# Engineering a nanobody against a DUF2249 domain-containing protein

The target was a DUF2249 domain-containing protein: MKNLSILRRNTVMSLPISEKKGGCGCGHHNETPTLDARDLSPAIRHGAILGAIGQLQSGSSMDLIAPHNPLPLLEQVYELFGASVEITYVSEDPWTLNFAKS

The starting nanobody, numbered sequentially along its chain, was: EVQLVESGGGLVQPGGSLRLSCAASDYSISYFAMGWYRQAPGKGREFVAAILRGGITLYADSVKGRFTISRDNSKNTVYLQMNSLRAEDTAVYYCAAERERGEYVAYWGQGTQVTVSS

The predicted pose of the binder on its target:
């Protein structure tokens, strides 16, 4: 069984707009970066999401807001990144998932 | 057209176990990500568990460690083993099949009732 529940599901904040602007260039804000895929064209949605996950540094995470439970996308994530990316469901209305690079 | 029929629901005491089955017809389940969802009275439908085509399983936090999804492709059937049941698990449980065609297409069963009550 995958240890998806072990990922720290602390106060991850999903915003209705795409990404919250940081207060400075040093990245000291407390919010997890969020990609709102509901605003992306279906033609580019999977590629954009996979690209964002791929750019995560070890120890970093991001949230994804999706229009539906994105099981087909999750199959691609496991194919590309395997155990290096941990997936946690944050909420279902809207569908929000956390991806954490180990 | 995929037809999904759930069975195995019933009345059980807290701490008990049930195994749900979802038998599929018309298409092999090996072509789908298969999932279980549930809906309690007065609430929206919520995700419970999924098994991807590659065999990887995913769970909602509320059921991790207690529920296990599995499939038997030779019987074209998906299972949900539910252990350590709690009153909050009371709901109608639905089997779902999702394929990548059209991005997020799903097929639903009619549901099976699970009631956890002393």
């Amino acid at each position: 069984m995958k240890n998806l529940s072990i990922l720290r599901r602390n106060t991850v904040m999903s915003l209705p707009i795409s990404e919250k602007k940081g207060g400075c260039g040093c990245g000291h804000h407390n919010e997890t970066p969020t990609l709102d895929a509901r605003d992306l064209s279906p033609a580019i949605r999977h590629g954009a999401i996979l690209g964002a996950i791929g750019q995560l540094q070890s120890g970093s995470s991001m949230d994804l807001i999706a229009p539906h439970n994105p099981l087909p996308l999750l199959e691609q994530v496991y194919e590309l990144f395997g155990a290096s990316v941990e997936i946690t469901y944050v909420s279902e209305d809207p569908w929000t998932l956390n991806f954490a690079k180990s | 057209e995929v037809q999904l029929v759930e069975s195995g629901g019933g009345l059980v005491q807290p701490g008990g176990s049930l195994r749900l089955s979802c038998a599929a017809s018309d298409y092999s389940i090996s072509y789908f990500a298969m999932g279980w969802y549930r809906q309690a009275p007065g609430k929206g439908r919520e995700f419970v568990a999924a098994i991807l085509r590659g065999g990887i399983t995913l769970y909602a936090d509320s059921v991790k460690g207690r529920f296990t999804i599995s499939r038997d492709n030779s019987k074209n059937t998906v299972y949900l083993q539910m252990n350590s049941l709690r009153a909050e698990d009371t709901a109608v449980y639905y089997c779902a099949a999702e394929r990548e065609r059209g991005e997020y297409v799903a097929y639903w069963g009619q549901g099976t009732q699970v009631t956890v009550s002393s």

Nothing was measured in the laboratory; all structures and effects on binding were computed predictions.

## Variant 1

Three swaps were made in the starting nanobody, the first baseline: arginine 53 to lysine and isoleucine 56 to phenylalanine in CDR2, and glutamate 98 to leucine in CDR3. Predicted affinity fell below the baseline's. Arg53 had formed a salt bridge and a backbone hydrogen bond with target Glu75, while Ile56 lay against target Tyr78 and Glu98 against target Leu71. The variant could not be placed reliably, and no single swap could be blamed.

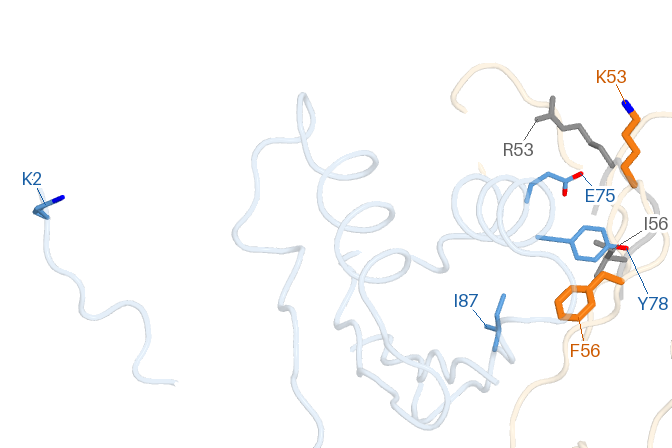
Arginine 53 to lysine and isoleucine 56 to phenylalanine, with old side chains gray, new ones orange, and target residues, including Glu75 and Tyr78, blue. In every panel, a dashed line is a polar contact in that particular model; a bond that most other predictions lack is treated as absent in the text.

## Variant 2

Threonine 57 to tryptophan, placed in the baseline's CDR2, shifted modelled binding unfavorably. Thr57 had no stable contact with the target, and the variant's binding mode was uncertain, so contacts did not explain the loss.

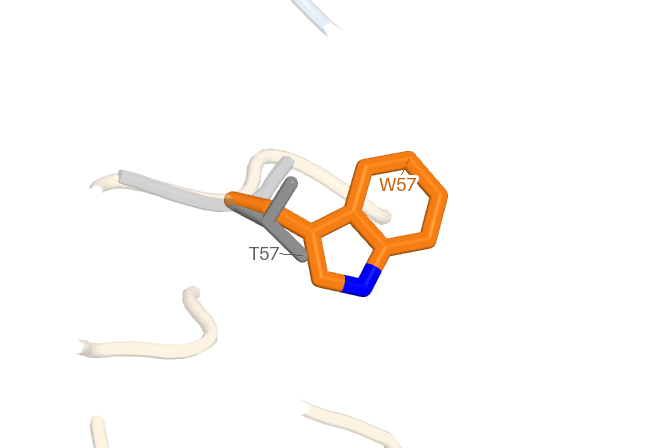
Threonine 57 to tryptophan, overlaid on the earlier pose, with no target residue near enough to draw.

## Variant 3

Glutamate 98 to glycine, in CDR3, impaired predicted binding. Glu98 had rested against target Leu71, as glutamate can through its methylene groups. No dependable complex emerged, but removing the side chain may have cost that packing or loosened the loop.

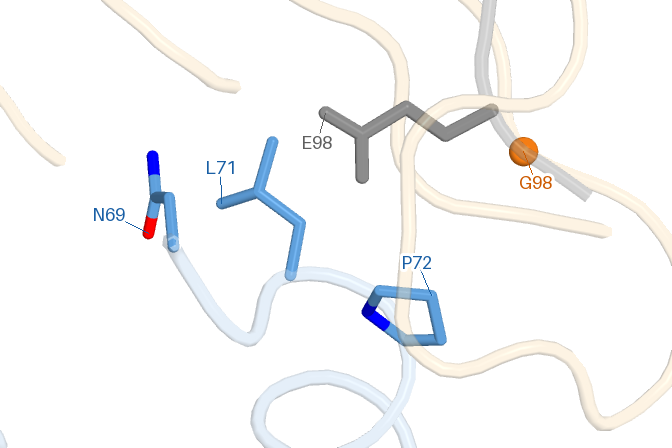
Glutamate 98 to glycine, beside target Asn69, Leu71 and Pro72.

## Variant 4

When leucine 52 was changed to phenylalanine in CDR2, computed recognition of the target deteriorated. Leu52 had nestled among Leu71, Leu74, Glu75 and Tyr78 on a target helix. A larger, rigid ring plausibly fitted that space poorly, although the variant's position was too uncertain to show it.

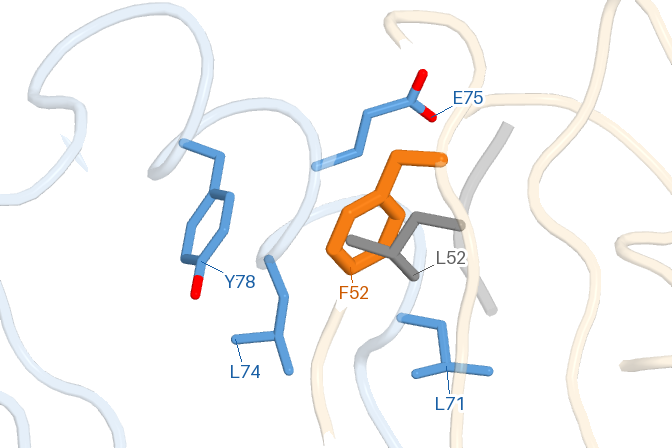
Leucine 52 to phenylalanine, among target Leu71, Leu74, Glu75 and Tyr78.

## Variant 5

For glycine 54 to arginine in CDR2 with glycine 102 to histidine in CDR3, the prediction was better binding. Neither glycine had held a steady contact. Arg54 now formed a salt bridge with target Glu79, His102 grazed target Pro72, and the binder's Glu98 gained packing on that proline. A positive charge beside the acidic helix may have helped, but the swaps were not tested apart. Both entered the baseline.

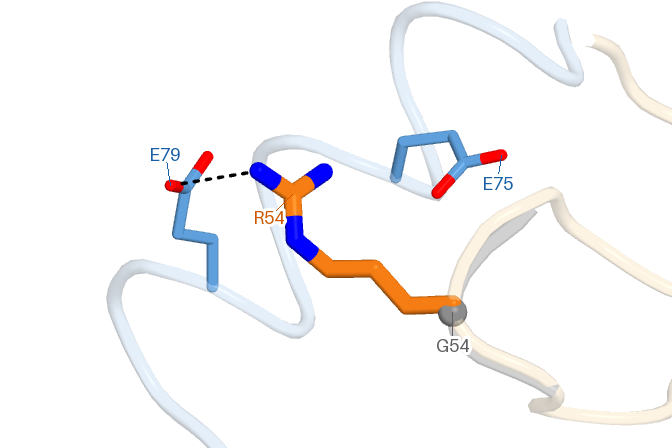
Glycine 54 to arginine, with target Glu75 and Glu79.

## Variant 6

After histidine 102 to isoleucine, predicted affinity stood above the baseline's, and the swap was kept. Ile102 only brushed target Pro42, much as histidine had brushed Pro72. Elsewhere, the binder's Glu100 gained a salt bridge to target Arg45 and a hydrogen bond to target His46. Arg54 added a backbone hydrogen bond to target Glu75, while Glu98 left target Pro72. The benefit therefore seemed indirect, perhaps arising from a reshaped CDR3.

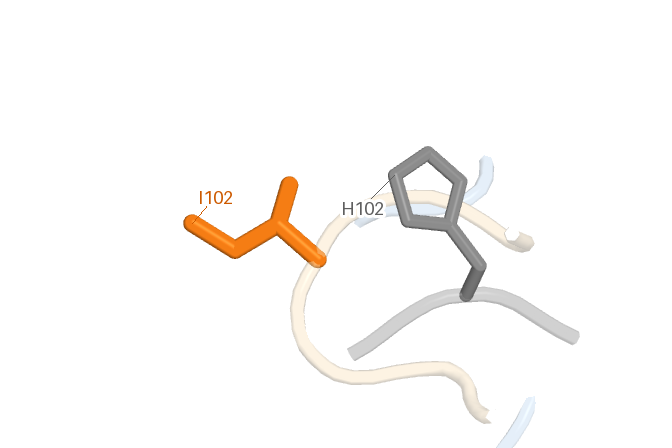
Histidine 102 to isoleucine, with the old binder overlaid on the new pose and no target residue in range.

## Variant 7

Leucine 52 to valine and leucine 58 to methionine in CDR2, with tyrosine 104 to leucine in CDR3, shifted modelled binding very unfavorably. In this baseline, Leu52 sat against the target helix, Leu58 against target Tyr78 and Tyr104 against target His68. Reshaping all these side chains may have spoiled the fit, but no reliable structure was available to say how.

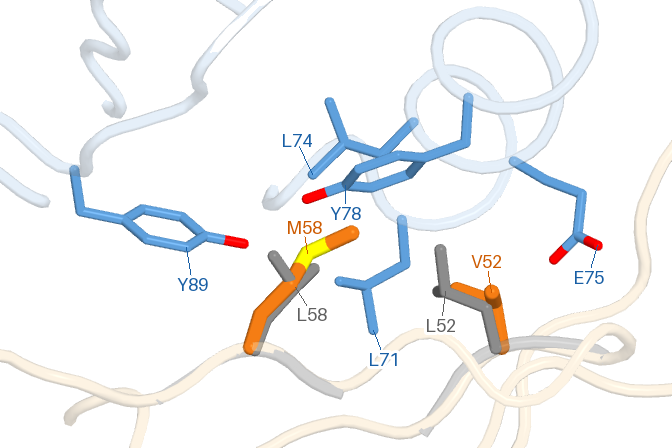
Leucine 52 to valine and leucine 58 to methionine, overlaid on the earlier pose near target Leu71, Leu74, Tyr78 and Tyr89.

## Variant 8

Glutamate 100 to isoleucine, in CDR3, severely impaired predicted binding. Glu100 had paired with target Arg45, hydrogen-bonded to target His46 and packed against that histidine and target Pro72. The variant's placement was unresolved, but a hydrocarbon side chain could supply neither polar interaction, a likely reason for the loss.

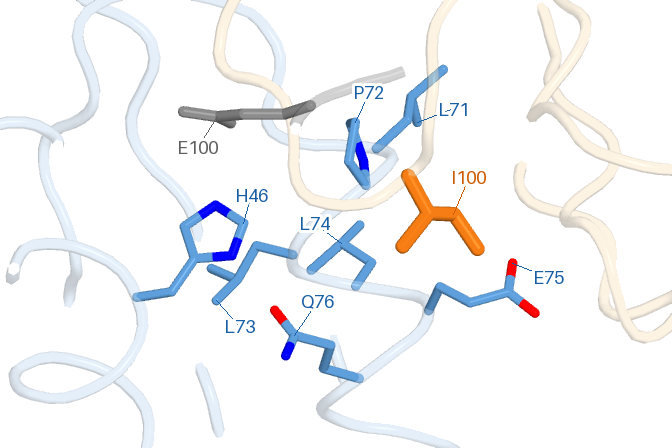
Glutamate 100 to isoleucine, overlaid on the earlier pose near target His46, Leu71 and Pro72.

## Variant 9

With alanine 50 to tyrosine in CDR2 and tyrosine 104 to asparagine in CDR3, computed recognition deteriorated sharply. Ala50 had touched target Leu71, and Tyr104 target His68. Crowding at the first site or lost ring packing at the second could have been responsible; without a trustworthy complex, both remained conjecture.

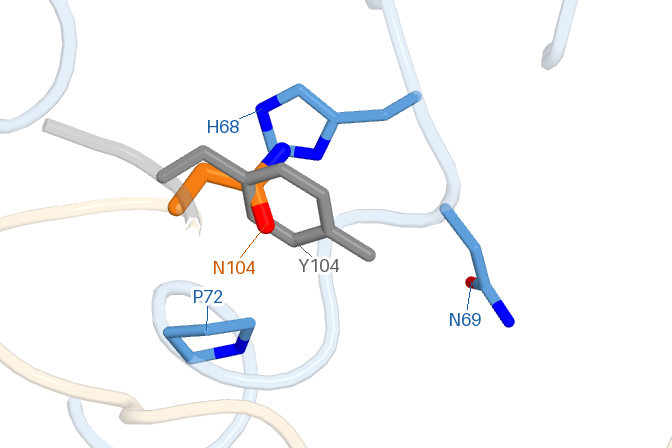
Tyrosine 104 to asparagine, overlaid on the earlier pose near target His68, Asn69 and Pro72.

## Variant 10

For arginine 99 to leucine and tyrosine 104 to threonine, both in CDR3, the prediction was much weaker binding. Residue 99 merely skimmed target Pro72 before and after. Thr104 gave up tyrosine's packing on target His68 for a faint touch on Pro72, and the binder's Glu100 lost its bonds to target Arg45 and His46. The disturbance apparently spread along the loop.

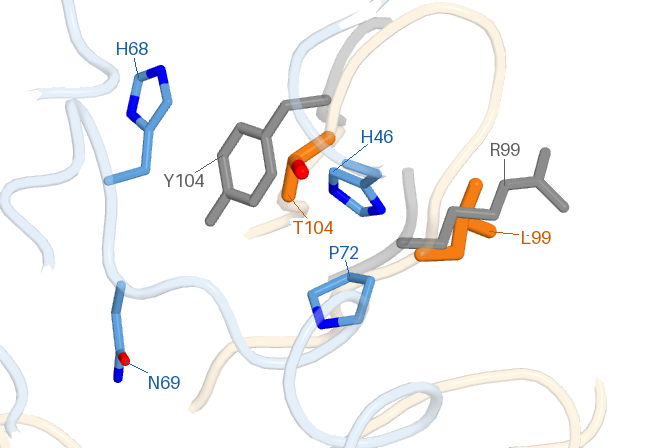
Tyrosine 104 to threonine and arginine 99 to leucine, with target His46, His68, Asn69 and Pro72.

## Variant 11

After isoleucine 56 to valine in CDR2, predicted affinity stood about level with the baseline's. Valine still lay against target Tyr78, suggesting that isoleucine's extra carbon added little. The baseline retained Ile56.

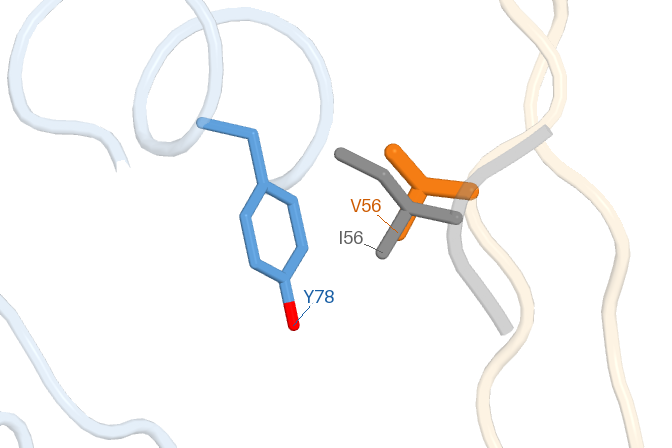
Isoleucine 56 to valine, beside target Tyr78.

## Variant 12

Arginine 54 to methionine, placed in CDR2, shifted modelled binding favorably and was carried forward. Arg54 had formed salt bridges with target Glu75 and Glu79 and a backbone hydrogen bond to Glu75; Met54 simply packed against Glu75. Contacts alone did not explain the gain. Exposed salt bridges often barely repay the cost of shedding water, so a long side chain may have mattered more here than charge.

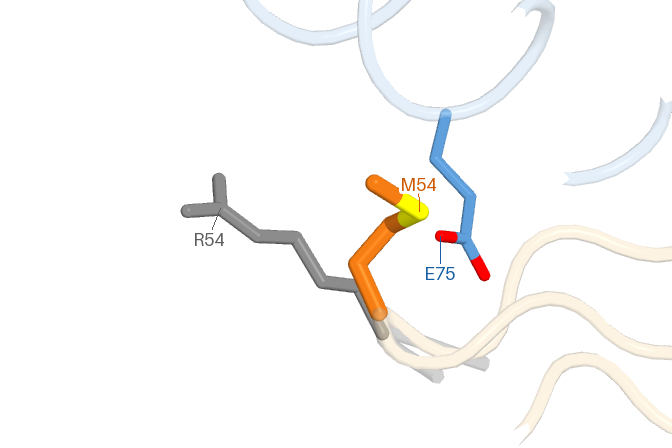
Arginine 54 to methionine near target Glu75, with the old binder overlaid on the new pose.

## Variant 13

Alanine 33 to asparagine in CDR1, leucine 58 to glutamine and tyrosine 104 to asparagine together greatly impaired predicted binding. The original residues had packed against target Leu71, Tyr78 and His68, respectively. Polar amides were perhaps poor substitutes at these sites, but the variant had no well-defined pose and their effects could not be separated.

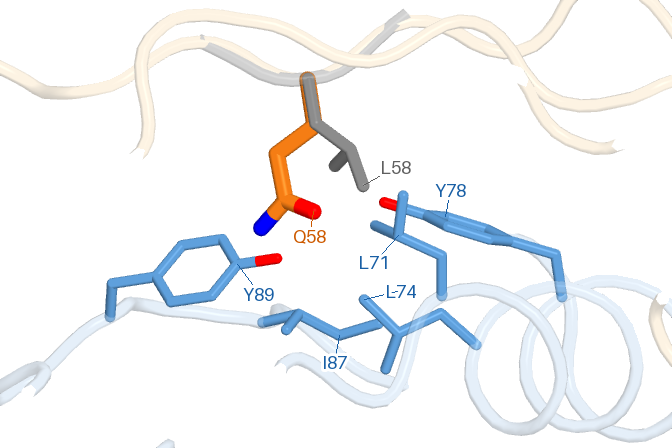
Leucine 58 to glutamine, overlaid on the earlier pose near target Leu74, Tyr78, Ile87 and Tyr89.

## Variant 14

When isoleucine 102 was returned to glycine, computed recognition deteriorated steeply. Neither residue did more than graze the target. However, the binder's Glu100 lost its hydrogen bond to target His46 and its packing on His46 and Pro72, and a salt bridge gained between binder Glu103 and target Arg45 did not compensate. In this baseline, Ile102 appeared to help position Glu100.

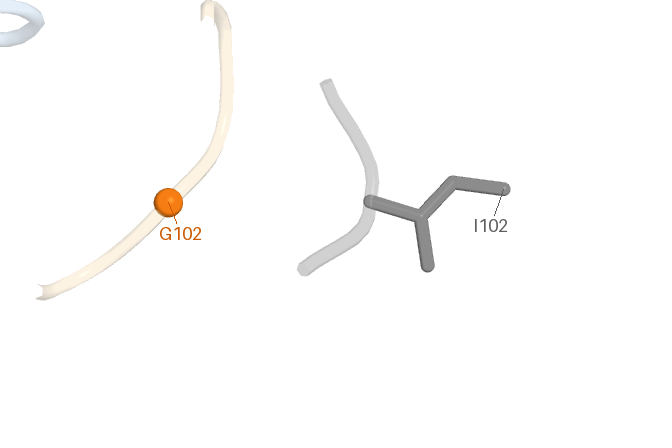
Isoleucine 102 to glycine, with the old binder overlaid on the new pose and no target residue in range.

## Variant 15

For glutamate 100 to phenylalanine, the prediction was far poorer binding. The ring preserved packing on target His46 and Pro72 but lost the hydrogen bond and salt bridge. Binder Tyr37 gained contact with target Asn69, and binder Glu98 and Tyr104 with target Pro72, while Leu58 left target Tyr78. Together with the isoleucine result at position 100, this suggested that packing could not replace glutamate's polar interactions.

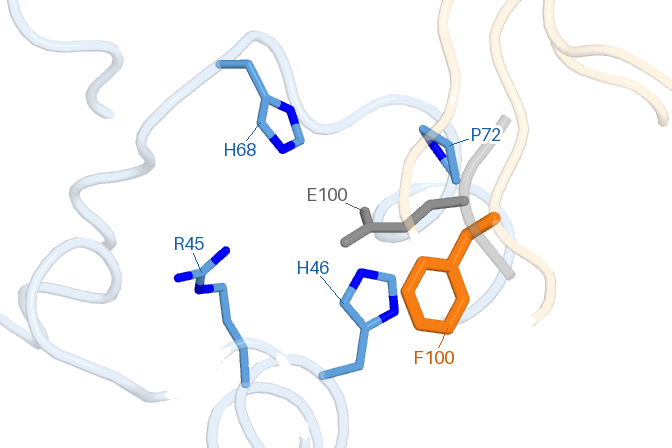
Glutamate 100 to phenylalanine, with target Arg45, His46, His68 and Pro72.

## Variant 16

After arginine 99 to glutamine, glutamate 103 to leucine and tyrosine 104 to tryptophan, all in CDR3, predicted affinity stood far below the baseline's. Gln99 and Leu103 scarcely met the target, whereas Trp104 spread across target Arg45, Ile49, His68 and Pro70 and made a backbone hydrogen bond to His68. The nanobody shifted, however. Although its Glu98 reached target Pro72, Leu52 left target Leu74, Leu58 left target Tyr78, and Glu100 lost its hydrogen bond to target His46. Local gains seemingly came at the expense of the wider fit.

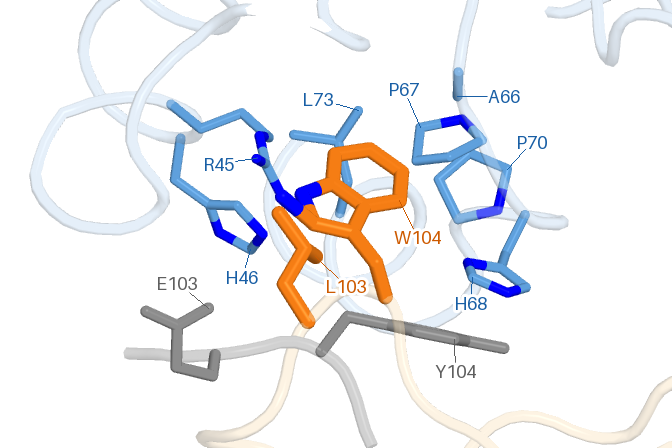
Tyrosine 104 to tryptophan and glutamate 103 to leucine near target Arg45, His68 and Pro70, with the old binder overlaid on the new pose.

## Variant 17

Alanine 33 to proline and isoleucine 56 to asparagine, placed in the baseline, shifted modelled binding unfavorably. Pro33 kept alanine's contact with target Leu71 and added Pro72 and Glu75, while the binder's Met54 lost its packing on that glutamate. Asn56 still met target Tyr78. Proline may have constrained CDR1, or the amide may have suited the aromatic ring less well than isoleucine had.

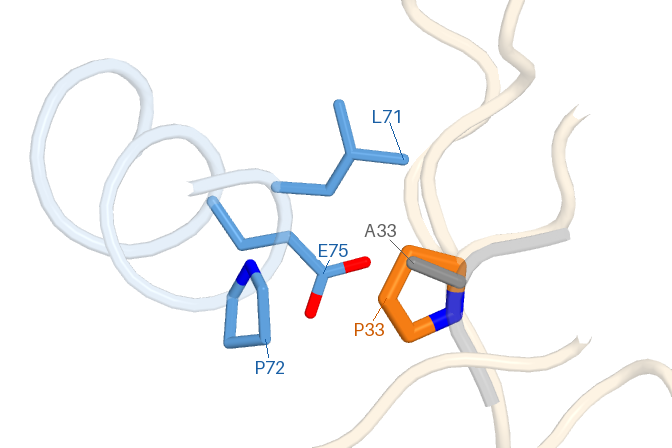
Alanine 33 to proline, with target Leu71, Pro72 and Glu75.

## Variant 18

Leucine 58 to phenylalanine, glutamate 98 to glutamine and isoleucine 102 to glycine together improved predicted binding, and all were kept. Phe58 exchanged leucine's contact with target Tyr78 for a hydrophobic patch formed by target Leu74, Ile87 and Tyr89. Gln98 stayed on target Leu71, added Pro72 and hydrogen-bonded to the backbone of target Asn69; unlike a carboxylate, an amide can donate such a bond. Gly102, like isoleucine, only brushed target Pro42. Since glycine alone had been very costly, the other swaps presumably offset or removed its penalty, though neither was isolated.

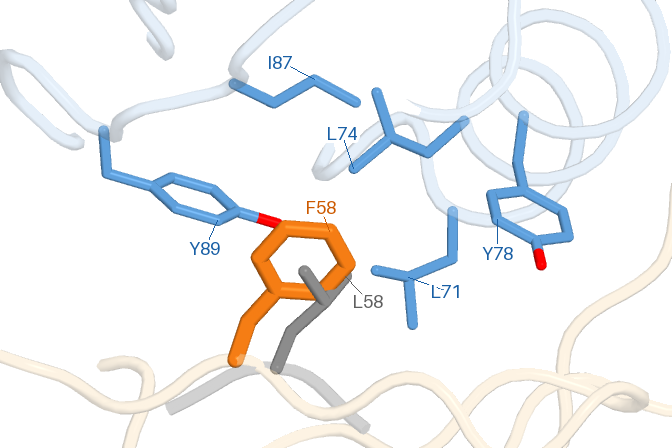
Leucine 58 to phenylalanine, with target Leu74, Tyr78, Ile87 and Tyr89.

## The resulting design and the target's preferences

Variant 18 was the best design overall and was predicted to bind far better than the starting nanobody. It differed from the start by Met54, Phe58 and Gln98, and its interface was modelled with confidence.

Its sequence was: EVQLVESGGGLVQPGGSLRLSCAASDYSISYFAMGWYRQAPGKGREFVAAILRMGITFYADSVKGRFTISRDNSKNTVYLQMNSLRAEDTAVYYCAAQRERGEYVAYWGQGTQVTVSS

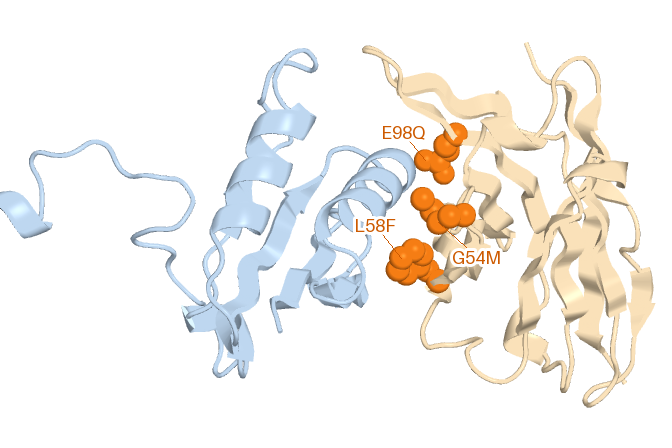
The final complex, with the target pale blue, the binder pale orange, and side chains that differ from the start as orange spheres.

The predictions favored close, largely nonpolar packing along the target helix from Leu71 to Glu79. The binder supplied small alanines at 33 and 50, leucine rather than phenylalanine at 52, methionine rather than arginine at 54, and isoleucine or valine at 56, while Arg53 paired with target Glu75 and Glu79. Beside the helix, binder Phe58 and framework Phe47 and Tyr37 together laid aromatic rings against target Ile87, Tyr89 and Trp95, although the framework was never varied.

In CDR3, the predictions favored well-placed polar groups: Gln98 toward the backbone of target Asn69, and Glu100 toward target His46, whose hydrogen bond persisted in the final design although the Arg45 salt bridge did not. They disfavored hydrophobic replacements at 100, glycine at 98, tryptophan at 57, and a return to glycine at 102 on its own. They also supported keeping Tyr104 against target His68, since every variant that replaced it fared far worse, though always with other swaps present.